# Shaping a minibinder against neocarzinostatin

The target is neocarzinostatin, an actinomycete protein that carries an enediyne chromophore. The site addressed here spans a short helical turn, neighbouring strands and a loop.

Target sequence: MLKKLIGASALALALATTLQSPATADASMTVTPSTGLTDGQVVQAAVSGLNPGTTYRLGQCAEVEPGKFACSFPDIVEGQADAGGNFSTPLTVRATFPGVLFDGTAWGTVDCKVHSCEVGIGDLDLNHAADVPISFQ

Starting binder, 93 residues: MSEVYELIEEVGEELGYSSVEIIHFKGMVSQIYMTGDVQGVMEEFASYFNEEQVKRNIKFAKKALEKPEGDEELREILERMLEILERHLKAMQ

The two are predicted to dock like this:
Amino acid sequence: MLKKLIGASALALALATTLQSPATADASMTVTPSTGLTDGQVVQAAVSGLNPGTTYRLGQCAEVEPGKFACSFPDIVEGQADAGGNFSTPLTVRATFPGVLFDGTAWGTVDCKVHSCEVGIGDLDLNHAADVPISFQ
Amino acid sequence: MSEVYELIEEVGEELGYSSVEIIHFKGMVSQIYMTGDVQGVMEEFASYFNEEQVKRNIKFAKKALEKPEGDEELREILERMLEILERHLKAMQ
Repeated sequence: MLKKLIGASALALALATTLQSPATADASMTVTPSTGLTDGQVVQAAVSGLNPGTTYRLGQCAEVEPGKFACSFPDIVEGQADAGGNFSTPLTVRATFPGVLFDGTAWGTVDCKVHSCEVGIGDLDLNHAADVPISFQ
Repeated sequence: MSEVYELIEEVGEELGYSSVEIIHFKGMVSQIYMTGDVQGVMEEFASYFNEEQVKRNIKFAKKALEKPEGDEELREILERMLEILERHLKAMQ
């Protein structure tokens, strides 16, 4: 047992040495349509696998710099996941918009033909739940 | 900007506004501070508002102007924001 603990602990420690607790999306989302979009188009977002009764924010964002997300705040939809863990909503998407970070800092104009735009959903603590890339004509 | 953001948070919470609305108001004010161009910033941001959102942001600016602790620069910005939003609302009606 003691010899196997040293060897087996190395295997268990190898699994445990992933010291990062990665934020993983545990929900899934569809956005219809997600490509060939035009400015001001309304898309349908449908999300499943959310925590029932939890409040979420769903909106259009872009990763404008590594790890930095600027969003179109006027179009963000806030709502609660239902008893089945589902949340569905229309969303207006923009080919360009004034991007704002979640700390309230203005970033500048996001252009979805230059920046990688997505529709994303997360809770009020900014825990990411799901995202879908979107693209414009 | 931390004192400005704290005032904006206080006002938004007193109005019962969502965190999205509060963050967005910070975004408008922050861009005005960075550019010095109240007219240009407000015309761009307001172009994405529906009538209800314009009205809610007018109320936000008015409530912020009621706060005695805002400095002169912030007060001037808020007054200009309010004038532009009120003009925008009138044009929508």

All structures and outcomes described here are computed from models of the interface, not measured. Each candidate alters the incumbent, the best binder so far, and its changes carry forward only if it takes over that role.

## Helix 2 and the loop after helix 3

Problem: What follows from changing valine 20 to tyrosine in helix 2 and phenylalanine 49 to isoleucine in the loop?

Solution: The pair is predicted to be severely damaging. Val20 rests against target Arg57, Phe73 and Ile76, whereas Tyr20 meets Glu78 instead. Ile49 still touches target Pro74, but hydrogen bonds to target Gly104 and Thr109 disappear elsewhere. Neither change can be blamed alone.

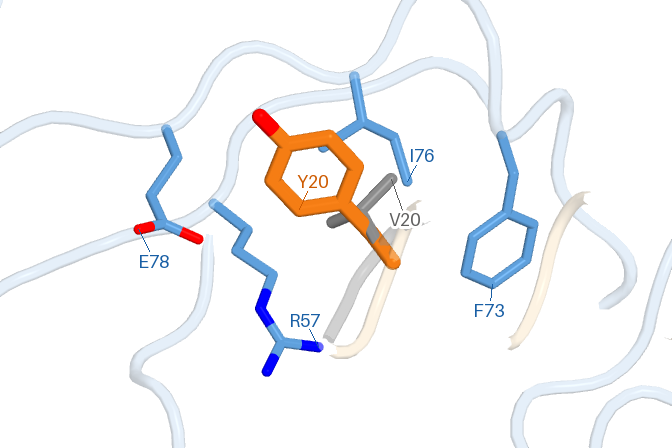
Valine 20 to tyrosine, with the old side chain gray, the new one orange, and target Arg57, Phe73, Ile76 and Glu78 blue. In every panel, a dashed line is a polar contact in that particular model; the text goes by what most predictions agree on, which may be fewer bonds.

Problem: How does glycine 27 to isoleucine, midway along helix 2, fare?

Solution: It is predicted to be highly damaging. Gly27 shares a backbone hydrogen bond with target Gly104, and the candidate cannot be placed reliably. Such a close approach probably leaves no room for a branched side chain.

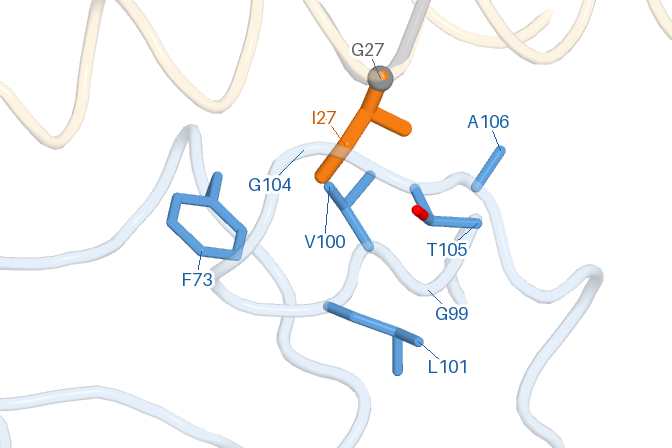
Glycine 27 to isoleucine, overlaid on the incumbent's pose beside target Phe73, Val100 and Gly104.

Problem: What about two loop changes, serine 18 to threonine and phenylalanine 49 to serine?

Solution: Together they are predicted to be damaging. Position 18, previously free of lasting contact, now grazes target Glu78, while Ser49 gives up target Pro74. Binder Val20 and His24 also leave target Phe73. Lost nonpolar cover may contribute, though neither change is isolated.

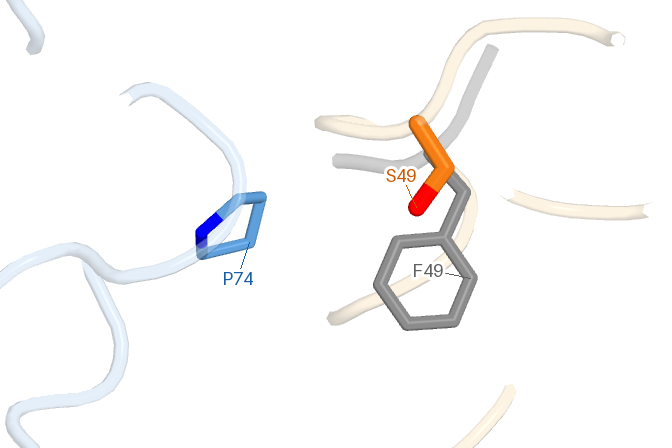
Phenylalanine 49 to serine, with target Pro74.

Problem: What does isoleucine 23 to alanine do in helix 2?

Solution: This change is predicted to be damaging. Ile23 reaches target Phe73 and Phe102, but Ala23 reaches only Phe73, and binder Tyr5 loses its hydrogen bond to target Gly104. A methyl group seems too short to bridge the two aromatic residues.

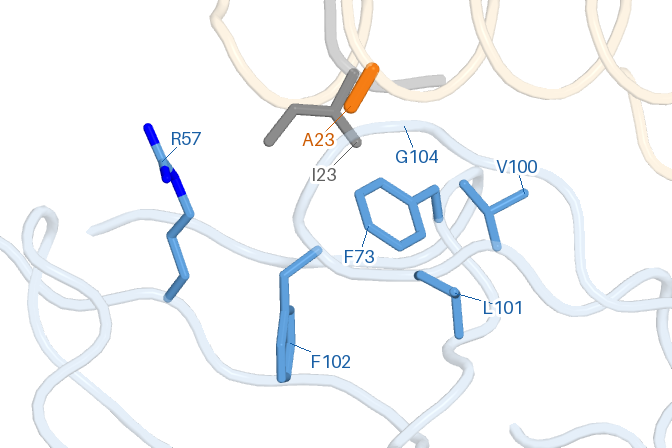
Isoleucine 23 to alanine, near target Phe73, Phe102 and Gly104.

Problem: How does valine 20 to tryptophan compare with the incumbent?

Solution: The candidate is predicted to be damaging. Trp20 touches target Arg57, Phe73 and Ile76 just as valine does, so the contacts do not explain the decline.

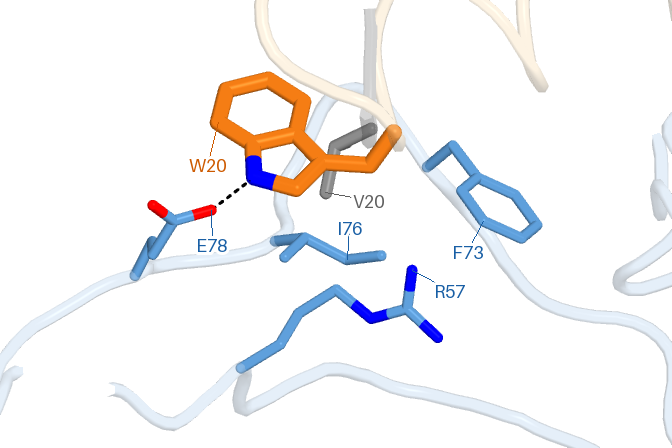
Valine 20 to tryptophan, with target Arg57, Phe73 and Ile76.

## The face formed by helices 1, 2 and 3

Problem: What if tyrosine 5 to serine in helix 1 accompanies phenylalanine 45 to leucine in helix 3?

Solution: The combination is predicted to be damaging. Ser5 lacks tyrosine's hydrogen bond to the target's Gly104 backbone, and Leu45 keeps target Pro98 but loses Val100. Both replacements are shorter, and either loss of reach could matter.

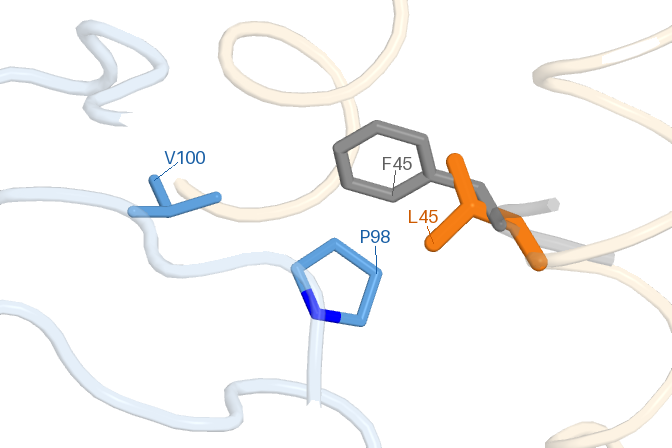
Phenylalanine 45 to leucine, beside target Pro98 and Val100.

Problem: What comes of valine 20 to tyrosine together with tyrosine 48 to glutamate in helix 3?

Solution: This is predicted to be severely damaging. In the incumbent, Val20 meets the target's Arg57 patch, while Tyr48 lies against target Pro74, Arg94, Phe97 and Pro98 and hydrogen-bonds to the Thr96 backbone. The candidate yields no dependable arrangement, leaving each change's share unknown.

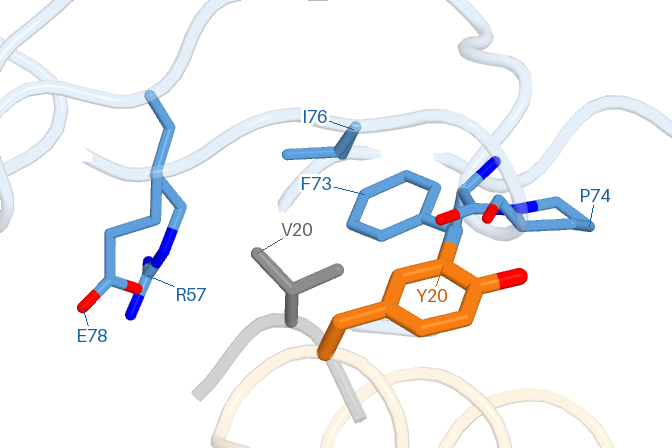
Valine 20 to tyrosine, near target Arg57, Phe73, Pro74 and Ile76.

Problem: What happens with tyrosine 5 to phenylalanine plus glutamine 31 to phenylalanine in helix 2?

Solution: The pair is predicted to be strongly advantageous, and this candidate becomes the incumbent. Phe5 trades a hydrogen bond for packing against target Gly104 and Thr105. Where Gln31 touches only target Ala106, Phe31 also covers Pro98, Gly99, Val100 and Gly108.

An aromatic ring plausibly suits this patch of nonpolar side chains and glycines. The gain comes despite losses elsewhere, including binder Glu44's hydrogen bond to target Thr109, and the credit belongs to the changes jointly.

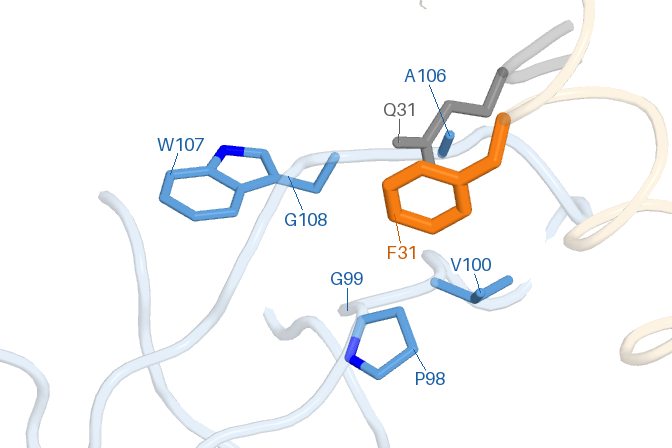
Glutamine 31 to phenylalanine, with target Pro98, Gly99, Val100, Ala106 and Gly108.

Problem: How does this incumbent respond to phenylalanine 5 to serine and isoleucine 23 to glutamine?

Solution: The changes are predicted to be highly damaging. Ser5 lets go of target Gly104 and Thr105, and Gln23 keeps target Phe73 but exchanges Phe102 for Gly104. A new hydrogen bond from binder Lys26 to the target's Asp103 backbone apparently cannot offset the lost nonpolar packing.

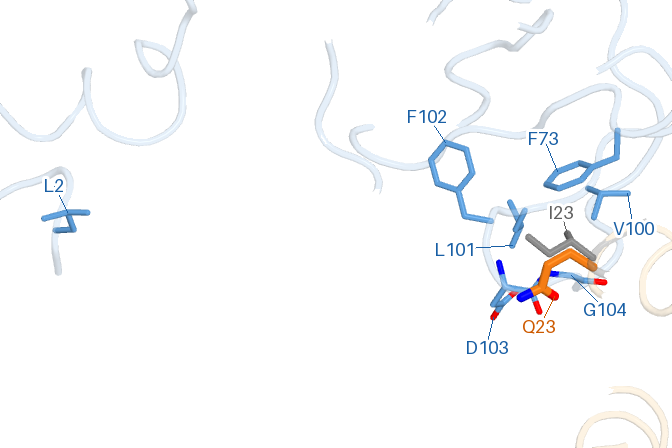
Isoleucine 23 to glutamine, among target Phe73, Phe102, Asp103 and Gly104.

Problem: What results from phenylalanine 31 to leucine with glutamate 44 to arginine in helix 3?

Solution: The result is predicted to be severely damaging. Leu31 retains only target Pro98 and Val100 from the ring's footprint. Position 44 moves from target Pro98 to Pro74 and forms a salt bridge with Asp75, but brings its positive charge near target Arg94. Reduced coverage, repulsion or both may be responsible.

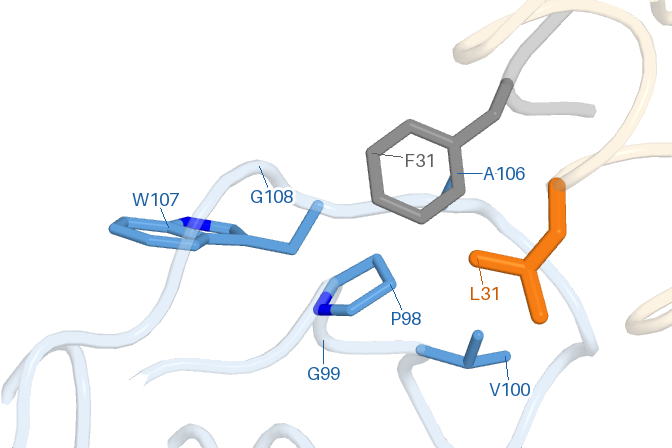
Phenylalanine 31 to leucine, beside target Pro98, Val100 and Ala106.

## Along helix 2

Problem: What is the effect of serine 30 to tyrosine?

Solution: It is predicted to be highly damaging. Ser30 nestles against target Thr105 and Ala106 and hydrogen-bonds to the latter's backbone. With tyrosine, the binder's placement becomes uncertain. Its hydroxyl probably sits too far out to stand in for serine's.

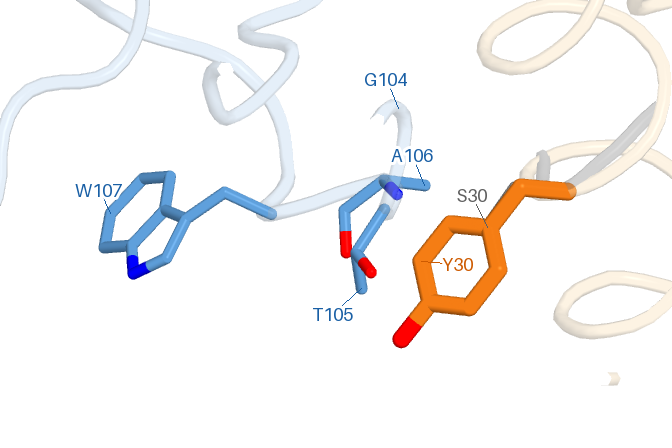
Serine 30 to tyrosine, overlaid on the incumbent's pose near target Thr105, Ala106 and Trp107.

Problem: How does histidine 24 to threonine fare?

Solution: The change is predicted to be advantageous and is carried into a new incumbent. His24 touches target Phe73 and Pro74; Thr24 keeps only Pro74, and binder Phe49 gains contact with that proline. The smaller residue may let its neighbours settle more closely.

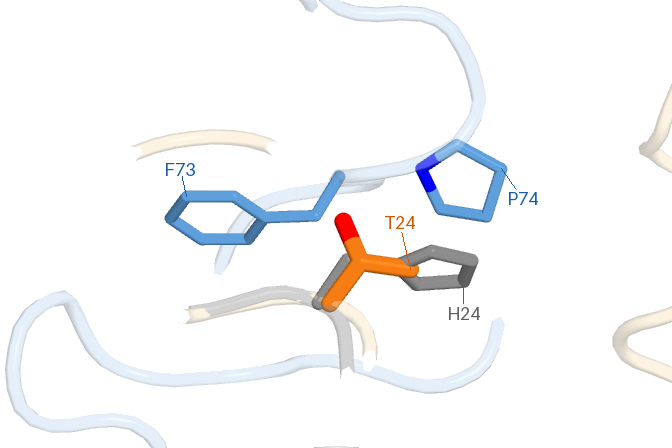
Histidine 24 to threonine, with target Phe73 and Pro74.

Problem: What about serine 30 to tryptophan?

Solution: This candidate is predicted to be damaging. Trp30 stays against target Thr105 and Ala106 but forfeits the backbone hydrogen bond. Both aromatic replacements fall short, suggesting that serine's short-range hydroxyl suits this spot.

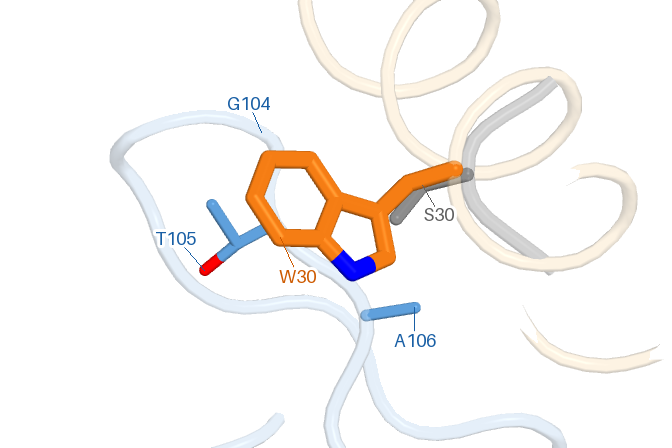
Serine 30 to tryptophan, beside target Gly104, Thr105 and Ala106.

Problem: What does methionine 34 to lysine do, late in the helix?

Solution: It is predicted to be tolerated, leaving the design about level, so the incumbent stays. Met34 leans on target Ala106 and Trp107, which Lys34 merely brushes. That packing appears to contribute little.

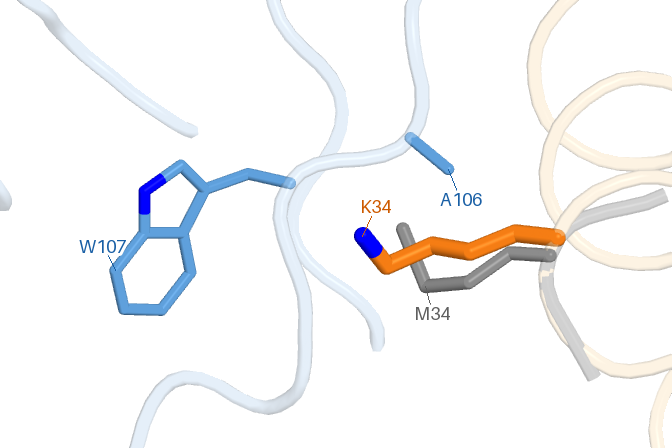
Methionine 34 to lysine, with target Ala106 and Trp107.

Problem: What follows from glycine 27 to histidine?

Solution: The change is predicted to be severely damaging. The incumbent's backbone hydrogen bond to target Gly104 gives way to a complex that cannot be modelled with confidence. As with isoleucine, crowding is the likely cause.

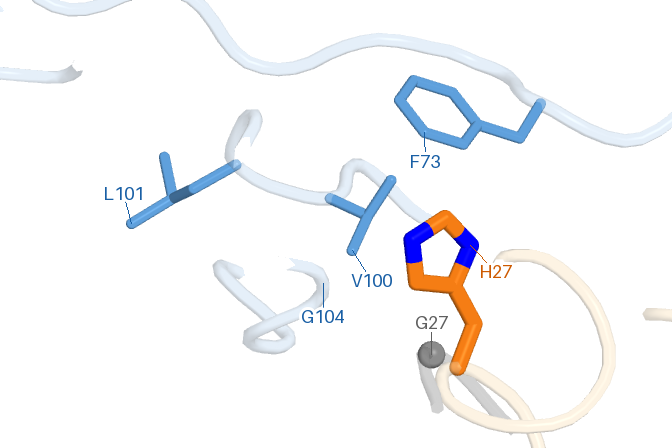
Glycine 27 to histidine, near target Phe73, Val100, Leu101 and Gly104.

## Helix 2 and its flanking helices

Problem: How do phenylalanine 5 to tyrosine and isoleucine 23 to alanine perform together?

Solution: They are predicted to be damaging. Tyr5 only skims target Thr105 and loses Gly104, while Ala23 again loses target Phe102. Alanine alone is a setback in the starting design, so tyrosine's own effect remains unclear.

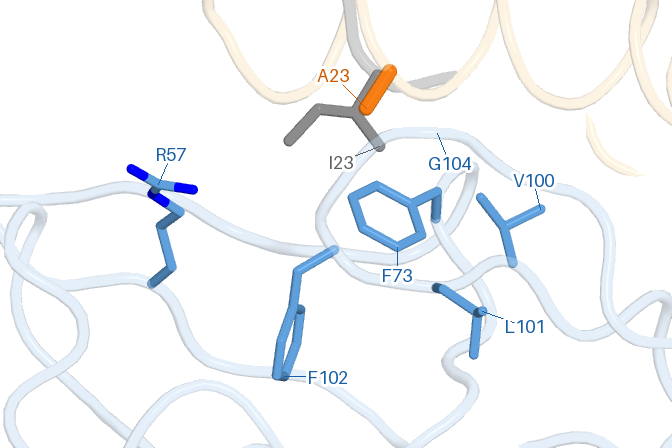
Isoleucine 23 to alanine, with target Phe73, Phe102 and Gly104.

Problem: What happens with tyrosine 48 to glutamine in helix 3?

Solution: This is predicted to be tolerated, with no clear difference, and the incumbent stands. Gln48 keeps target Pro74 and Arg94, loses Phe97 and Pro98, and hydrogen-bonds to target Ser72 instead of Thr96. The new bond may compensate for the missing ring.

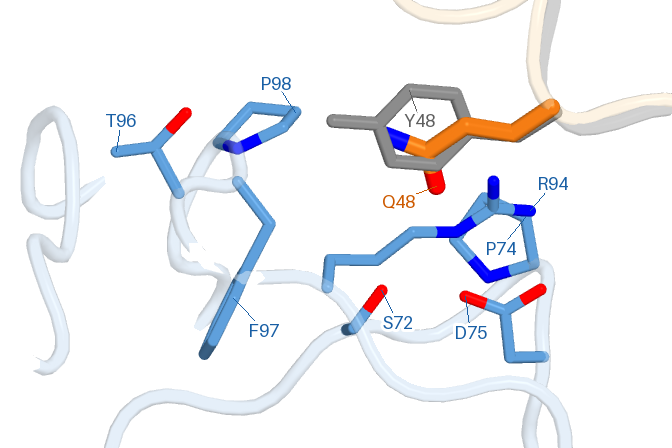
Tyrosine 48 to glutamine, among target Ser72, Pro74, Arg94, Thr96, Phe97 and Pro98.

## The whole interface

The best design carries tyrosine 5 to phenylalanine, histidine 24 to threonine and glutamine 31 to phenylalanine. Together these are predicted to be strongly advantageous over the start, and the interface is modelled with confidence.

Final sequence: MSEVFELIEEVGEELGYSSVEIITFKGMVSFIYMTGDVQGVMEEFASYFNEEQVKRNIKFAKKALEKPEGDEELREILERMLEILERHLKAMQ

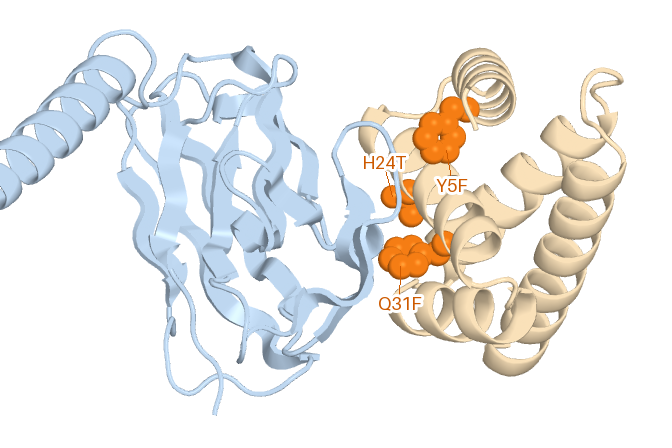
The final complex, with the target pale blue, the binder pale orange and side chains that differ from the start as orange spheres.

The predictions favor a binder whose helix 2 lies close against the target's Gly104 loop, with Gly27 allowing a backbone approach and Ser30 hydrogen-bonding to target Ala106. Around this they favor nonpolar cover: binder Val20 by target Arg57 and Ile76, Ile23 across target Phe73 and Phe102, and, as a pair, Phe5 on the loop and Phe31 over target Pro98 to Val100. At target Pro74, the binder's compact Thr24 is preferred to histidine; support for its Phe45 and Phe49 comes only from paired changes.

Binder positions 34 and 48 have some latitude, accepting lysine and glutamine respectively. The predictions argue against bulky side chains at 20, 27 and 30 and against trimming 23. With less certainty, because the changes come in pairs, they also disfavor serine at 5, glutamine at 23, leucine at 31 and a positive charge at 44 beside target Arg94.